The target is a putative signal transduction protein with CBS domains, from bacteria.

Target sequence: MTQVRDLMTPMPQTIGFDISVEKALEIMKECACHHLPVLDGGKLVGVLSDRDLSMARHDSNDVKAEHLVKDLMSDAPIVIEPSAEINTAIRTMLDNKINSLIVRVEGNQPWGILTSTDLLRHIVEKT

Starting minibinder: SPPSEETLEEIHKESFELYLLIKESRKFKGKSDEEILKYFRKNADEMKEYLKKYGLDPVEEMKRAIKKYGQ

All structures and binding effects described here were predicted by computer, and none was measured at the bench.

The first step made the replacements F40Y and D45A in the starting design, and the pair was computed to be favorable. In the binder's second helix, Tyr40 rested against the target's Met11 as phenylalanine had, while Ala45 in the following loop only grazed the target's Gln109, as aspartate had. These contacts did not explain the gain, which could have come from the added hydroxyl or the removed charge. This design became the template, the best so far and the basis for further replacements.

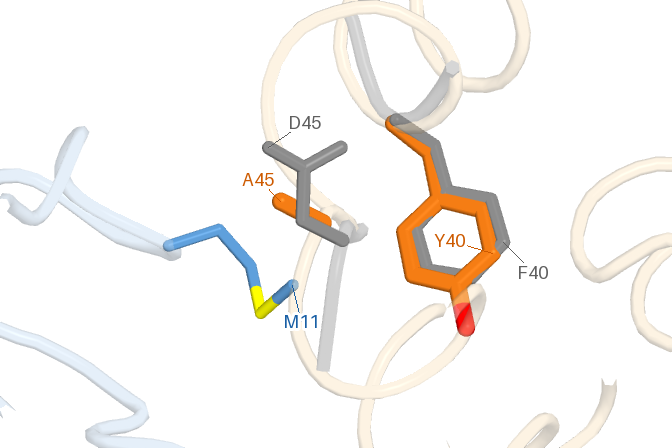
F40Y and D45A near the target's Met11, with old side chains in gray, new ones in orange and target residues in blue. Throughout, dashed lines are the polar contacts of just the one model drawn; some don't hold up in repeat predictions, and the text doesn't count them.

L18K, F28L and A45N together were expected to hurt. Leu18, in the binder's first helix, had lain against the target's Met11 and Trp111, whereas lysine reached only Met11. Shrinking the binder's loop residue Phe28 to leucine gave up a contact with the target's Pro10, and Asn45 merely brushed the target's Gln13. Less nonpolar surface was probably buried, and the template was kept.

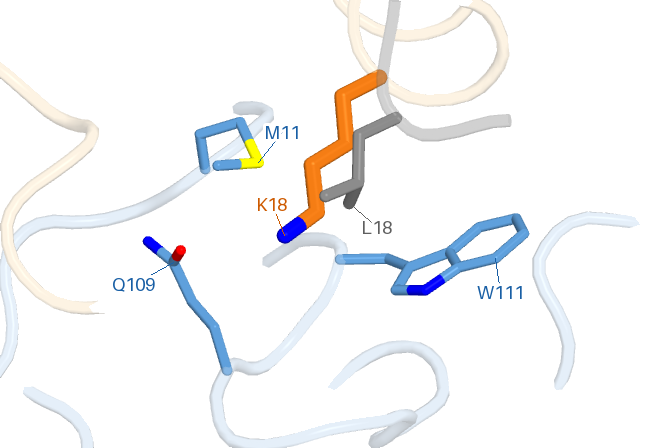
L18K beside the target's Met11, Gln109 and Trp111.

Pairing L18K with Y40F was computed to be strongly unfavorable. Binder residue 18 again lost the target's Trp111, while the restored Phe40 still met the target's Met11. A charged amine is plausibly a poor neighbor for methionine and tryptophan, but the missing tyrosine hydroxyl may also have mattered. Neither replacement was retained.

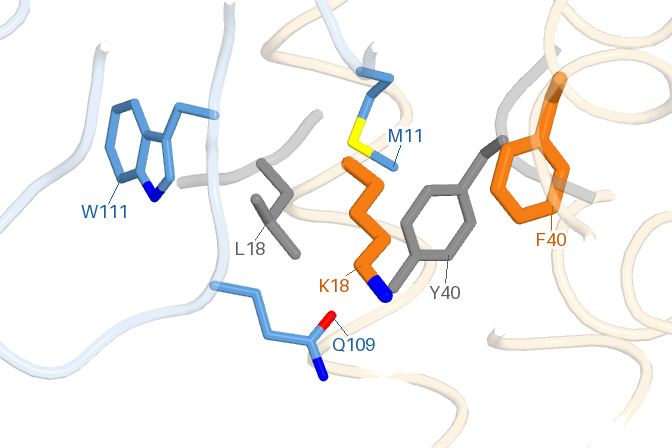
L18K and Y40F with the target's Met11, Gln109 and Trp111.

The next step, L21F with E46N, was expected to help greatly. Leu21 in the binder's first helix had touched only Met8 and Trp111 of the target. Phenylalanine kept both and extended to Pro10, Pro82, Val103, Arg104 and Gly112, suggesting that its broad ring filled a largely nonpolar pocket that leucine had left partly empty.

In the binder's loop, Asn46 preserved glutamate's hydrogen bond to the target's Thr14 and its contact with Leu39, though not with Gln109. Elsewhere, the binder's Arg26 and Tyr39 gained contacts with the target's Asp6 and Met11, respectively. The ring seemed the likelier source of the gain, although this step did not isolate it. Both replacements entered the template.

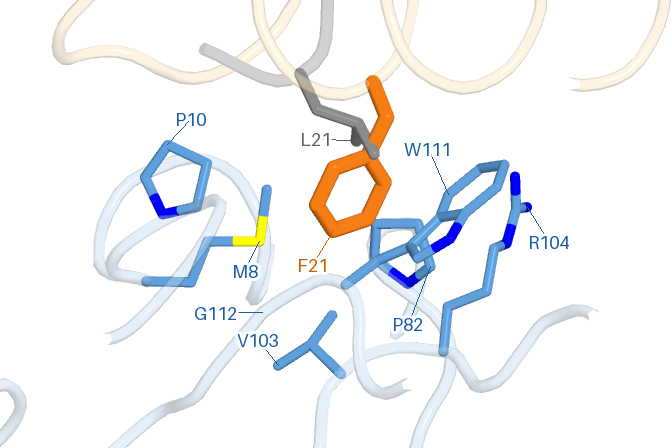
L21F among the target's Met8, Pro10, Pro82, Val103, Arg104, Trp111 and Gly112.

L18M and A44Y were computed to be roughly neutral. Methionine at binder position 18 covered the target's Met11 and Trp111 as leucine had, consistent with their similar size and nonpolar character. Tyr44 in the second helix, despite its bulk, hardly reached Met11. The binder's Asn43 settled against that same methionine, but its Asn46 let go of the target's Thr14 and Leu39. The template stayed as it was.

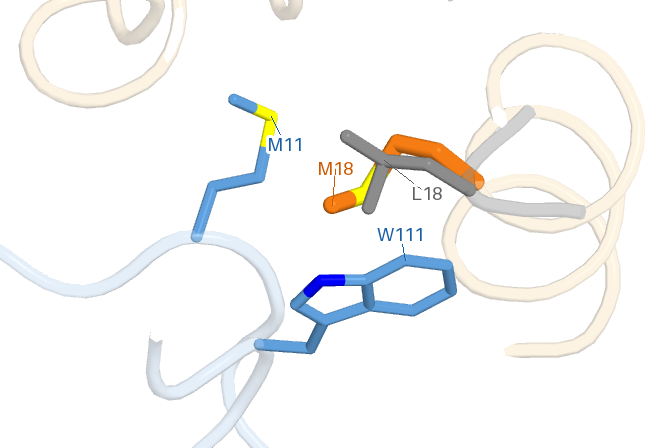
L18M beside the target's Met11 and Trp111.

Combining E24L, F28M and Y40R was expected to hurt badly. In the template, the binder's Glu24 had formed a salt bridge with the target's Arg5, while its Phe28 and Tyr40 had covered the target's Pro10 and Met11. The variant could not be placed reliably on the target, so there were no new contacts to interpret. Removing both aromatic rings from a nonpolar patch was one possible cause, and the variant was dropped.

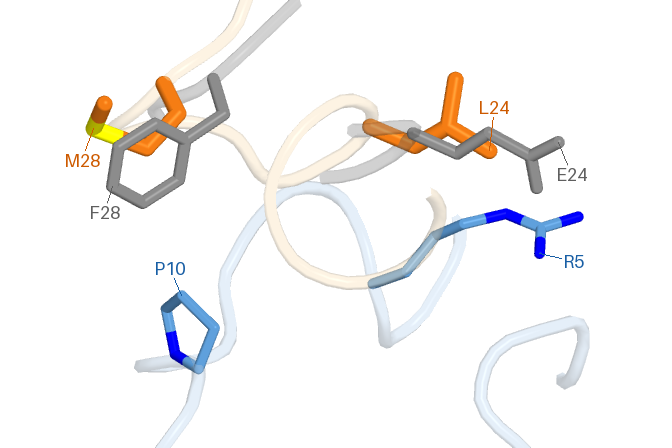
E24L and F28M with the target's Arg5 and Pro10.

L18F, F21L and N46I were computed to be unfavorable. Back as leucine, binder residue 21 touched only the target's Met8 and Trp111. Ile46 made new contacts with the target's Asn108 and Gln109, but its hydrocarbon side chain could not keep the hydrogen bond to Thr14. The binder's Phe18 also reached Gln109, while its Glu24 lost the salt bridge to the target's Arg5. The added contacts apparently did not offset such losses, and the template stood.

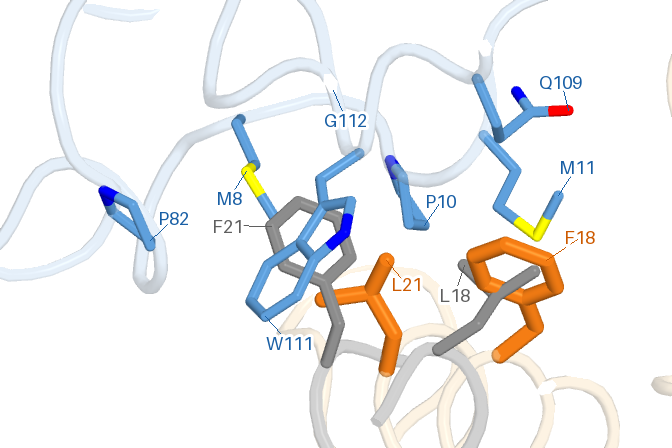
F21L and L18F with target residues including Met8, Pro10, Met11 and Trp111.

A step with K27L and N43V was expected to hurt. The binder's loop residue Lys27 had held no steady contact, and leucine there only skimmed the target's Thr9 and Pro10. Val43 sat more closely against the target's Met11 than asparagine had. However, the binder's Asn46 lost the target's Leu39, and its Arg26 came near the target's Arg121. Repulsion between those positive charges may have contributed, and neither replacement was kept.

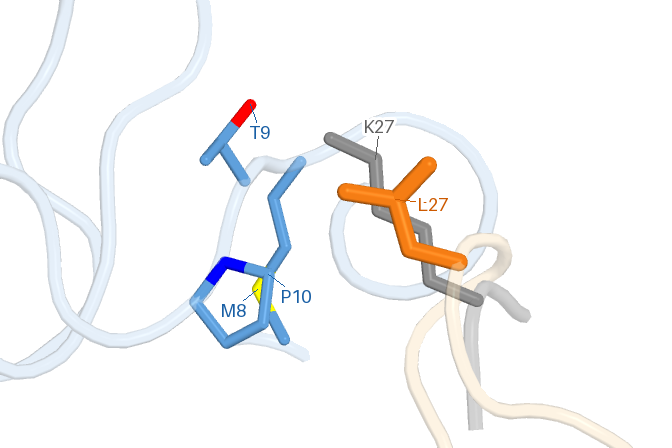
K27L near the target's Met8, Thr9 and Pro10.

For F21H, F28Y and N46Q, the computed effect was strongly unfavorable. No dependable bound arrangement emerged, and the design was discarded. Histidine is smaller and more polar than phenylalanine, so it may have suited the pocket around the target's Met8, Val103 and Trp111 poorly. The other replacements could also have disturbed the contact with the target's Pro10 and the hydrogen bond to its Thr14.

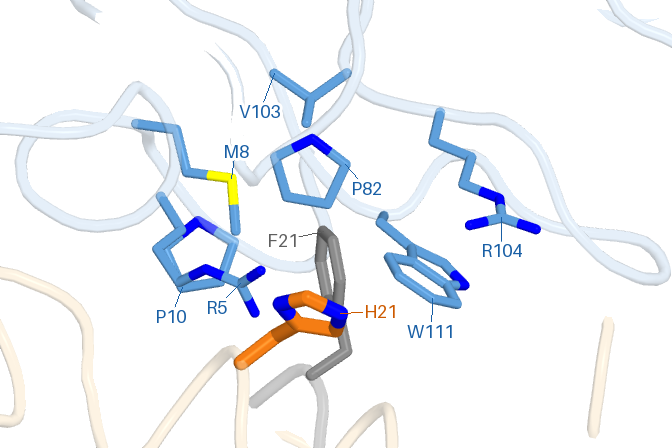
F21H with target residues including Met8, Pro82, Val103 and Trp111.

E24L, N43R and Y50E came next and were computed to be favorable. Where the binder's Asn43 had only grazed the target's Met11, arginine lay against it and hydrogen bonded to its backbone. Arginine suits such a role because it carries hydrogen bond donors at the end of a long, partly nonpolar chain. The binder's Met47 also gained contacts with the target's Met11 and Gln109, bonding to the latter through its own backbone.

Leu24 gave up the salt bridge to the target's Arg5, and Glu50, like tyrosine before it, scarcely met the target's Gln109. The binder's Asn46 lost the target's Thr14 and Leu39, and its Tyr39 no longer leaned on Met11. The gains around binder positions 43 and 47 apparently outweighed these losses, though no single replacement could be credited. All three joined the template.

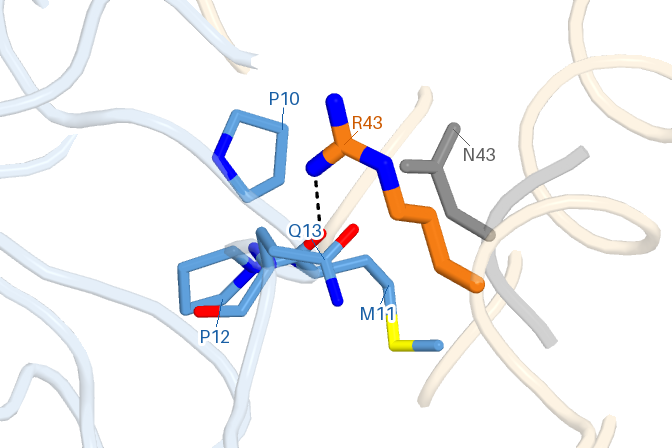
N43R beside the target's Pro10, Met11, Pro12 and Gln13.

F21Y with R26K was expected to hurt severely. The variant had no trustworthy position on the target and was set aside. Tyrosine may have brought a hydroxyl into the pocket around the binder's Phe21 with neither room nor a partner for it. The binder's Arg26 had hydrogen bonded to the backbone of the target's Arg5 and Asp6, and lysine, despite its matching charge, might not have supported that geometry.

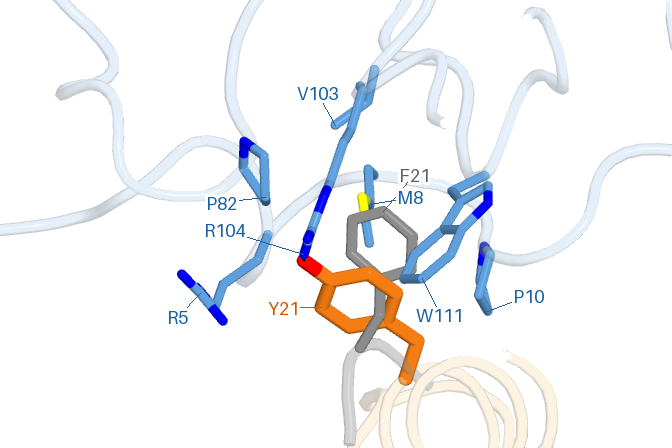
F21Y with target residues including Met8, Pro10, Val103 and Trp111.

The replacements L18K, I22L and L24E were computed to be highly unfavorable. Lys18 still touched the target's Met11 and Trp111, Leu22 kept isoleucine's contacts with the target's Pro10 and Met11, and Glu24 restored the salt bridge to its Arg5. Contacts shifted elsewhere, with the binder's Phe21, Phe28 and Met47 losing the target's Val103, Pro10 and Pro110, respectively. A charge and altered branching on the first helix may have unsettled the nonpolar fit. The template was unchanged.

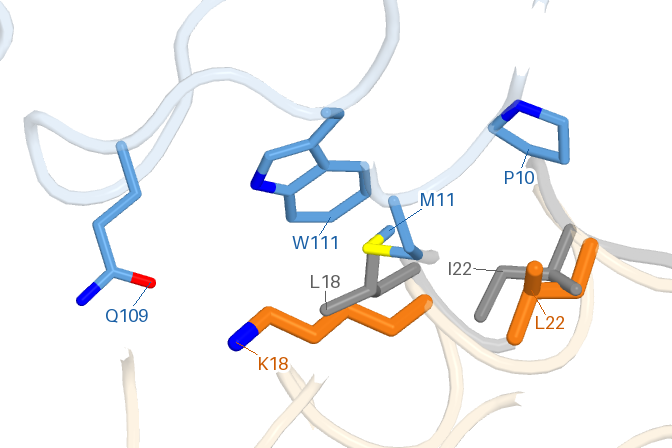
L18K and I22L with the target's Pro10, Met11, Gln109 and Trp111.

Together, L18W, F21M and M47F were expected to hurt greatly. Trp18 added a contact with the target's Pro110, as did Met21, but the latter lost the target's Pro82, Val103, Arg104 and Gly112. Phe47 stayed on the target's Met11 and traded Gln109 and Pro110 for Thr14 and Trp111. Both hydrogen bonds to Gln109, from binder residues 47 and 48, disappeared. Extra aromatic bulk nearby seemed no substitute for a ring in the pocket, and nothing was carried forward.

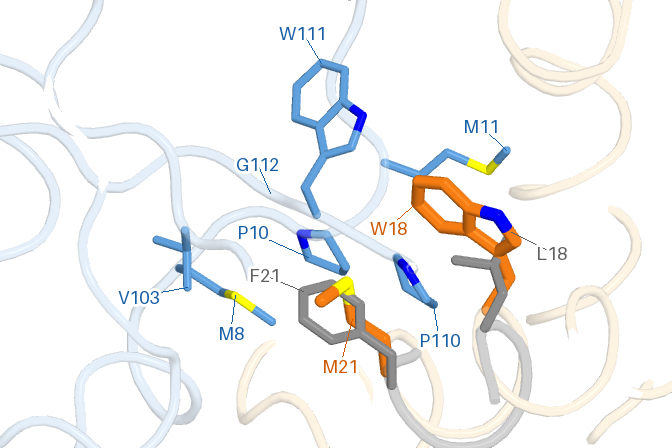
F21M and L18W with target residues including Met8, Met11, Pro110 and Trp111.

R26E, K27E and R43Y had a strongly unfavorable computed effect. Glu26 kept the backbone hydrogen bond with the target's Arg5 but put a negative charge beside its Asp6. Binder residue 27 moved from the target's Met8 and Thr9 to Pro10, and Tyr43 touched the target's Met11 without bonding to its backbone. Charge repulsion and lost hydrogen bonds were plausible causes, and the template was retained.

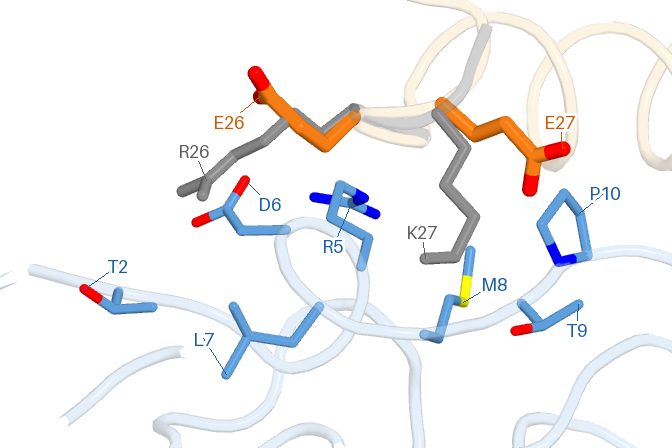
R26E and K27E with target residues including Arg5, Asp6, Met8, Thr9 and Pro10.

Making R43N and M47L was expected to hurt badly. The binder's Arg43 and Met47 had both rested on the target's Met11 and had made hydrogen bonds to its backbone and to the target's Gln109, respectively. The variant yielded no reliable complex and was not kept. Earlier templates had tolerated Asn43, so the branched leucine, or the combination in this newer background, may have been responsible.

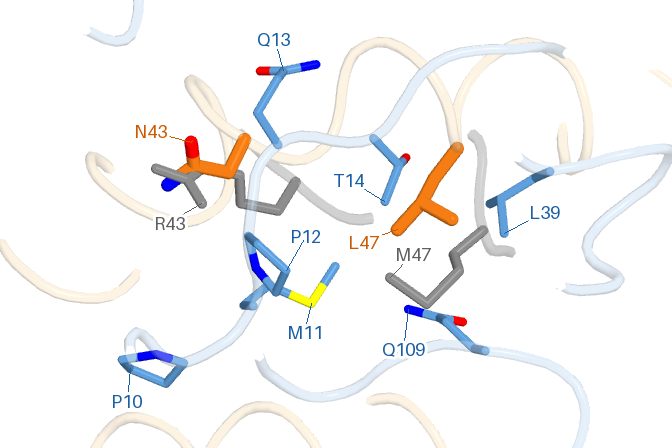
M47L and R43N with target residues including Met11, Thr14 and Gln109.

R26I and M47H were computed to be very unfavorable. Ile26 kept the backbone bond with the target's Arg5 and touched its Asp6 and Leu7, but lacked arginine's hydrogen bond to the Asp6 backbone. His47 retained the target's Met11 and hydrogen bonded to its Gln109 and the backbone of Pro110. Meanwhile, the binder's Phe21 lost the target's Arg104, and its Lys48 lost a bond to Gln109. This mixed picture did not readily explain so large a decline. The template stood.

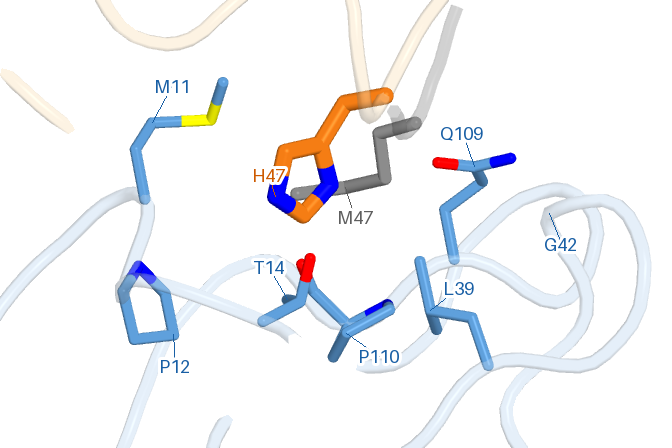
M47H with target residues including Met11, Gln109 and Pro110.

F21M with Y40I was expected to hurt substantially. In the target's pocket, methionine reached only Met8, Pro82 and Trp111, while the binder's Ile40 still met the target's Met11. The binder's Arg26 left the target's Arg5 and Asp6 for a hydrogen bond to His122. Its Glu17 gained a salt bridge with the target's Arg104, but its Glu14 approached the like-charged Glu106 of the target. A flexible chain again seemed to fill the pocket less well than a ring, although Y40I may have shared the blame.

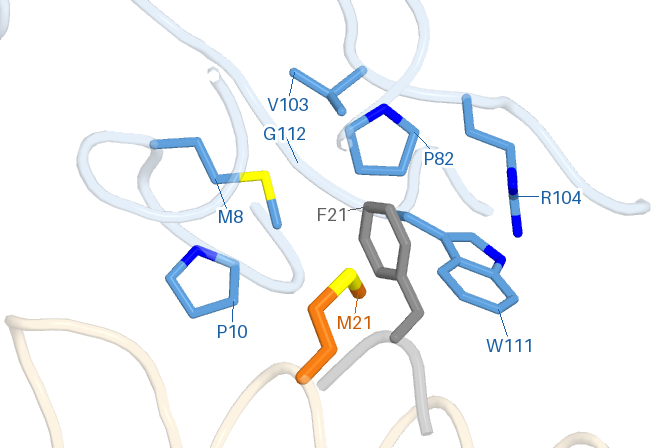
F21M among target residues including Met8, Pro82, Val103 and Trp111.

The best design overall was therefore the template from the tenth step, carrying L21F, E24L, F40Y, N43R, D45A, E46N and Y50E. It was computed to be far more favorable than the start, with a confidently predicted interface.

Final sequence: SPPSEETLEEIHKESFELYLFIKLSRKFKGKSDEEILKYYRKRAANMKEELKKYGLDPVEEMKRAIKKYGQ

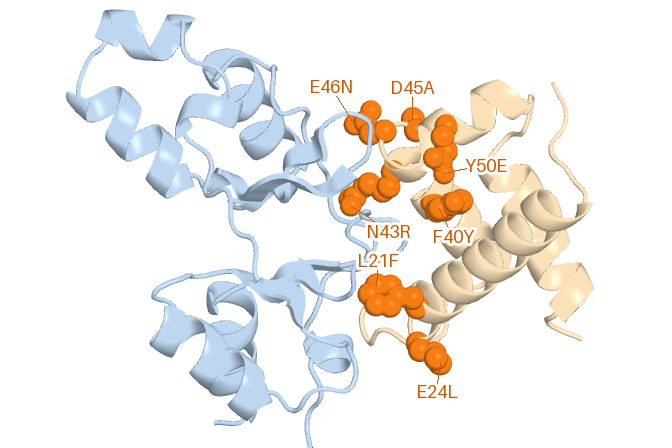
The whole final complex, with the target in pale blue, the binder in pale orange and side chains that differ from the start as orange spheres.

The predictions favored a binder that covered the target's Met8, Pro10, Met11 and Trp111 with nonpolar side chains. At its center was Phe21, and every variant that exchanged it for leucine, methionine, histidine or tyrosine fared worse, though always alongside other replacements. Around it, the preferred binder had leucine at position 18, with methionine apparently tolerated, isoleucine at 22, and aromatic rings at 28 and 40.

The favored polar contacts largely involved the target's backbone, held by the binder's Arg26 at Arg5 and Asp6, by its Tyr39 at Pro10 and Met11, and by its Arg43 at Met11. The binder's flexible Met47 and neighboring Lys48 engaged the target's Gln109, whereas a salt bridge to the target's Arg5 appeared dispensable. With the caution that no replacement was tried alone, the predictions argued against lysine at binder position 18, a polar ring at 21, a negative charge beside the target's Asp6, and giving up the binder's Arg26, Arg43 or Met47.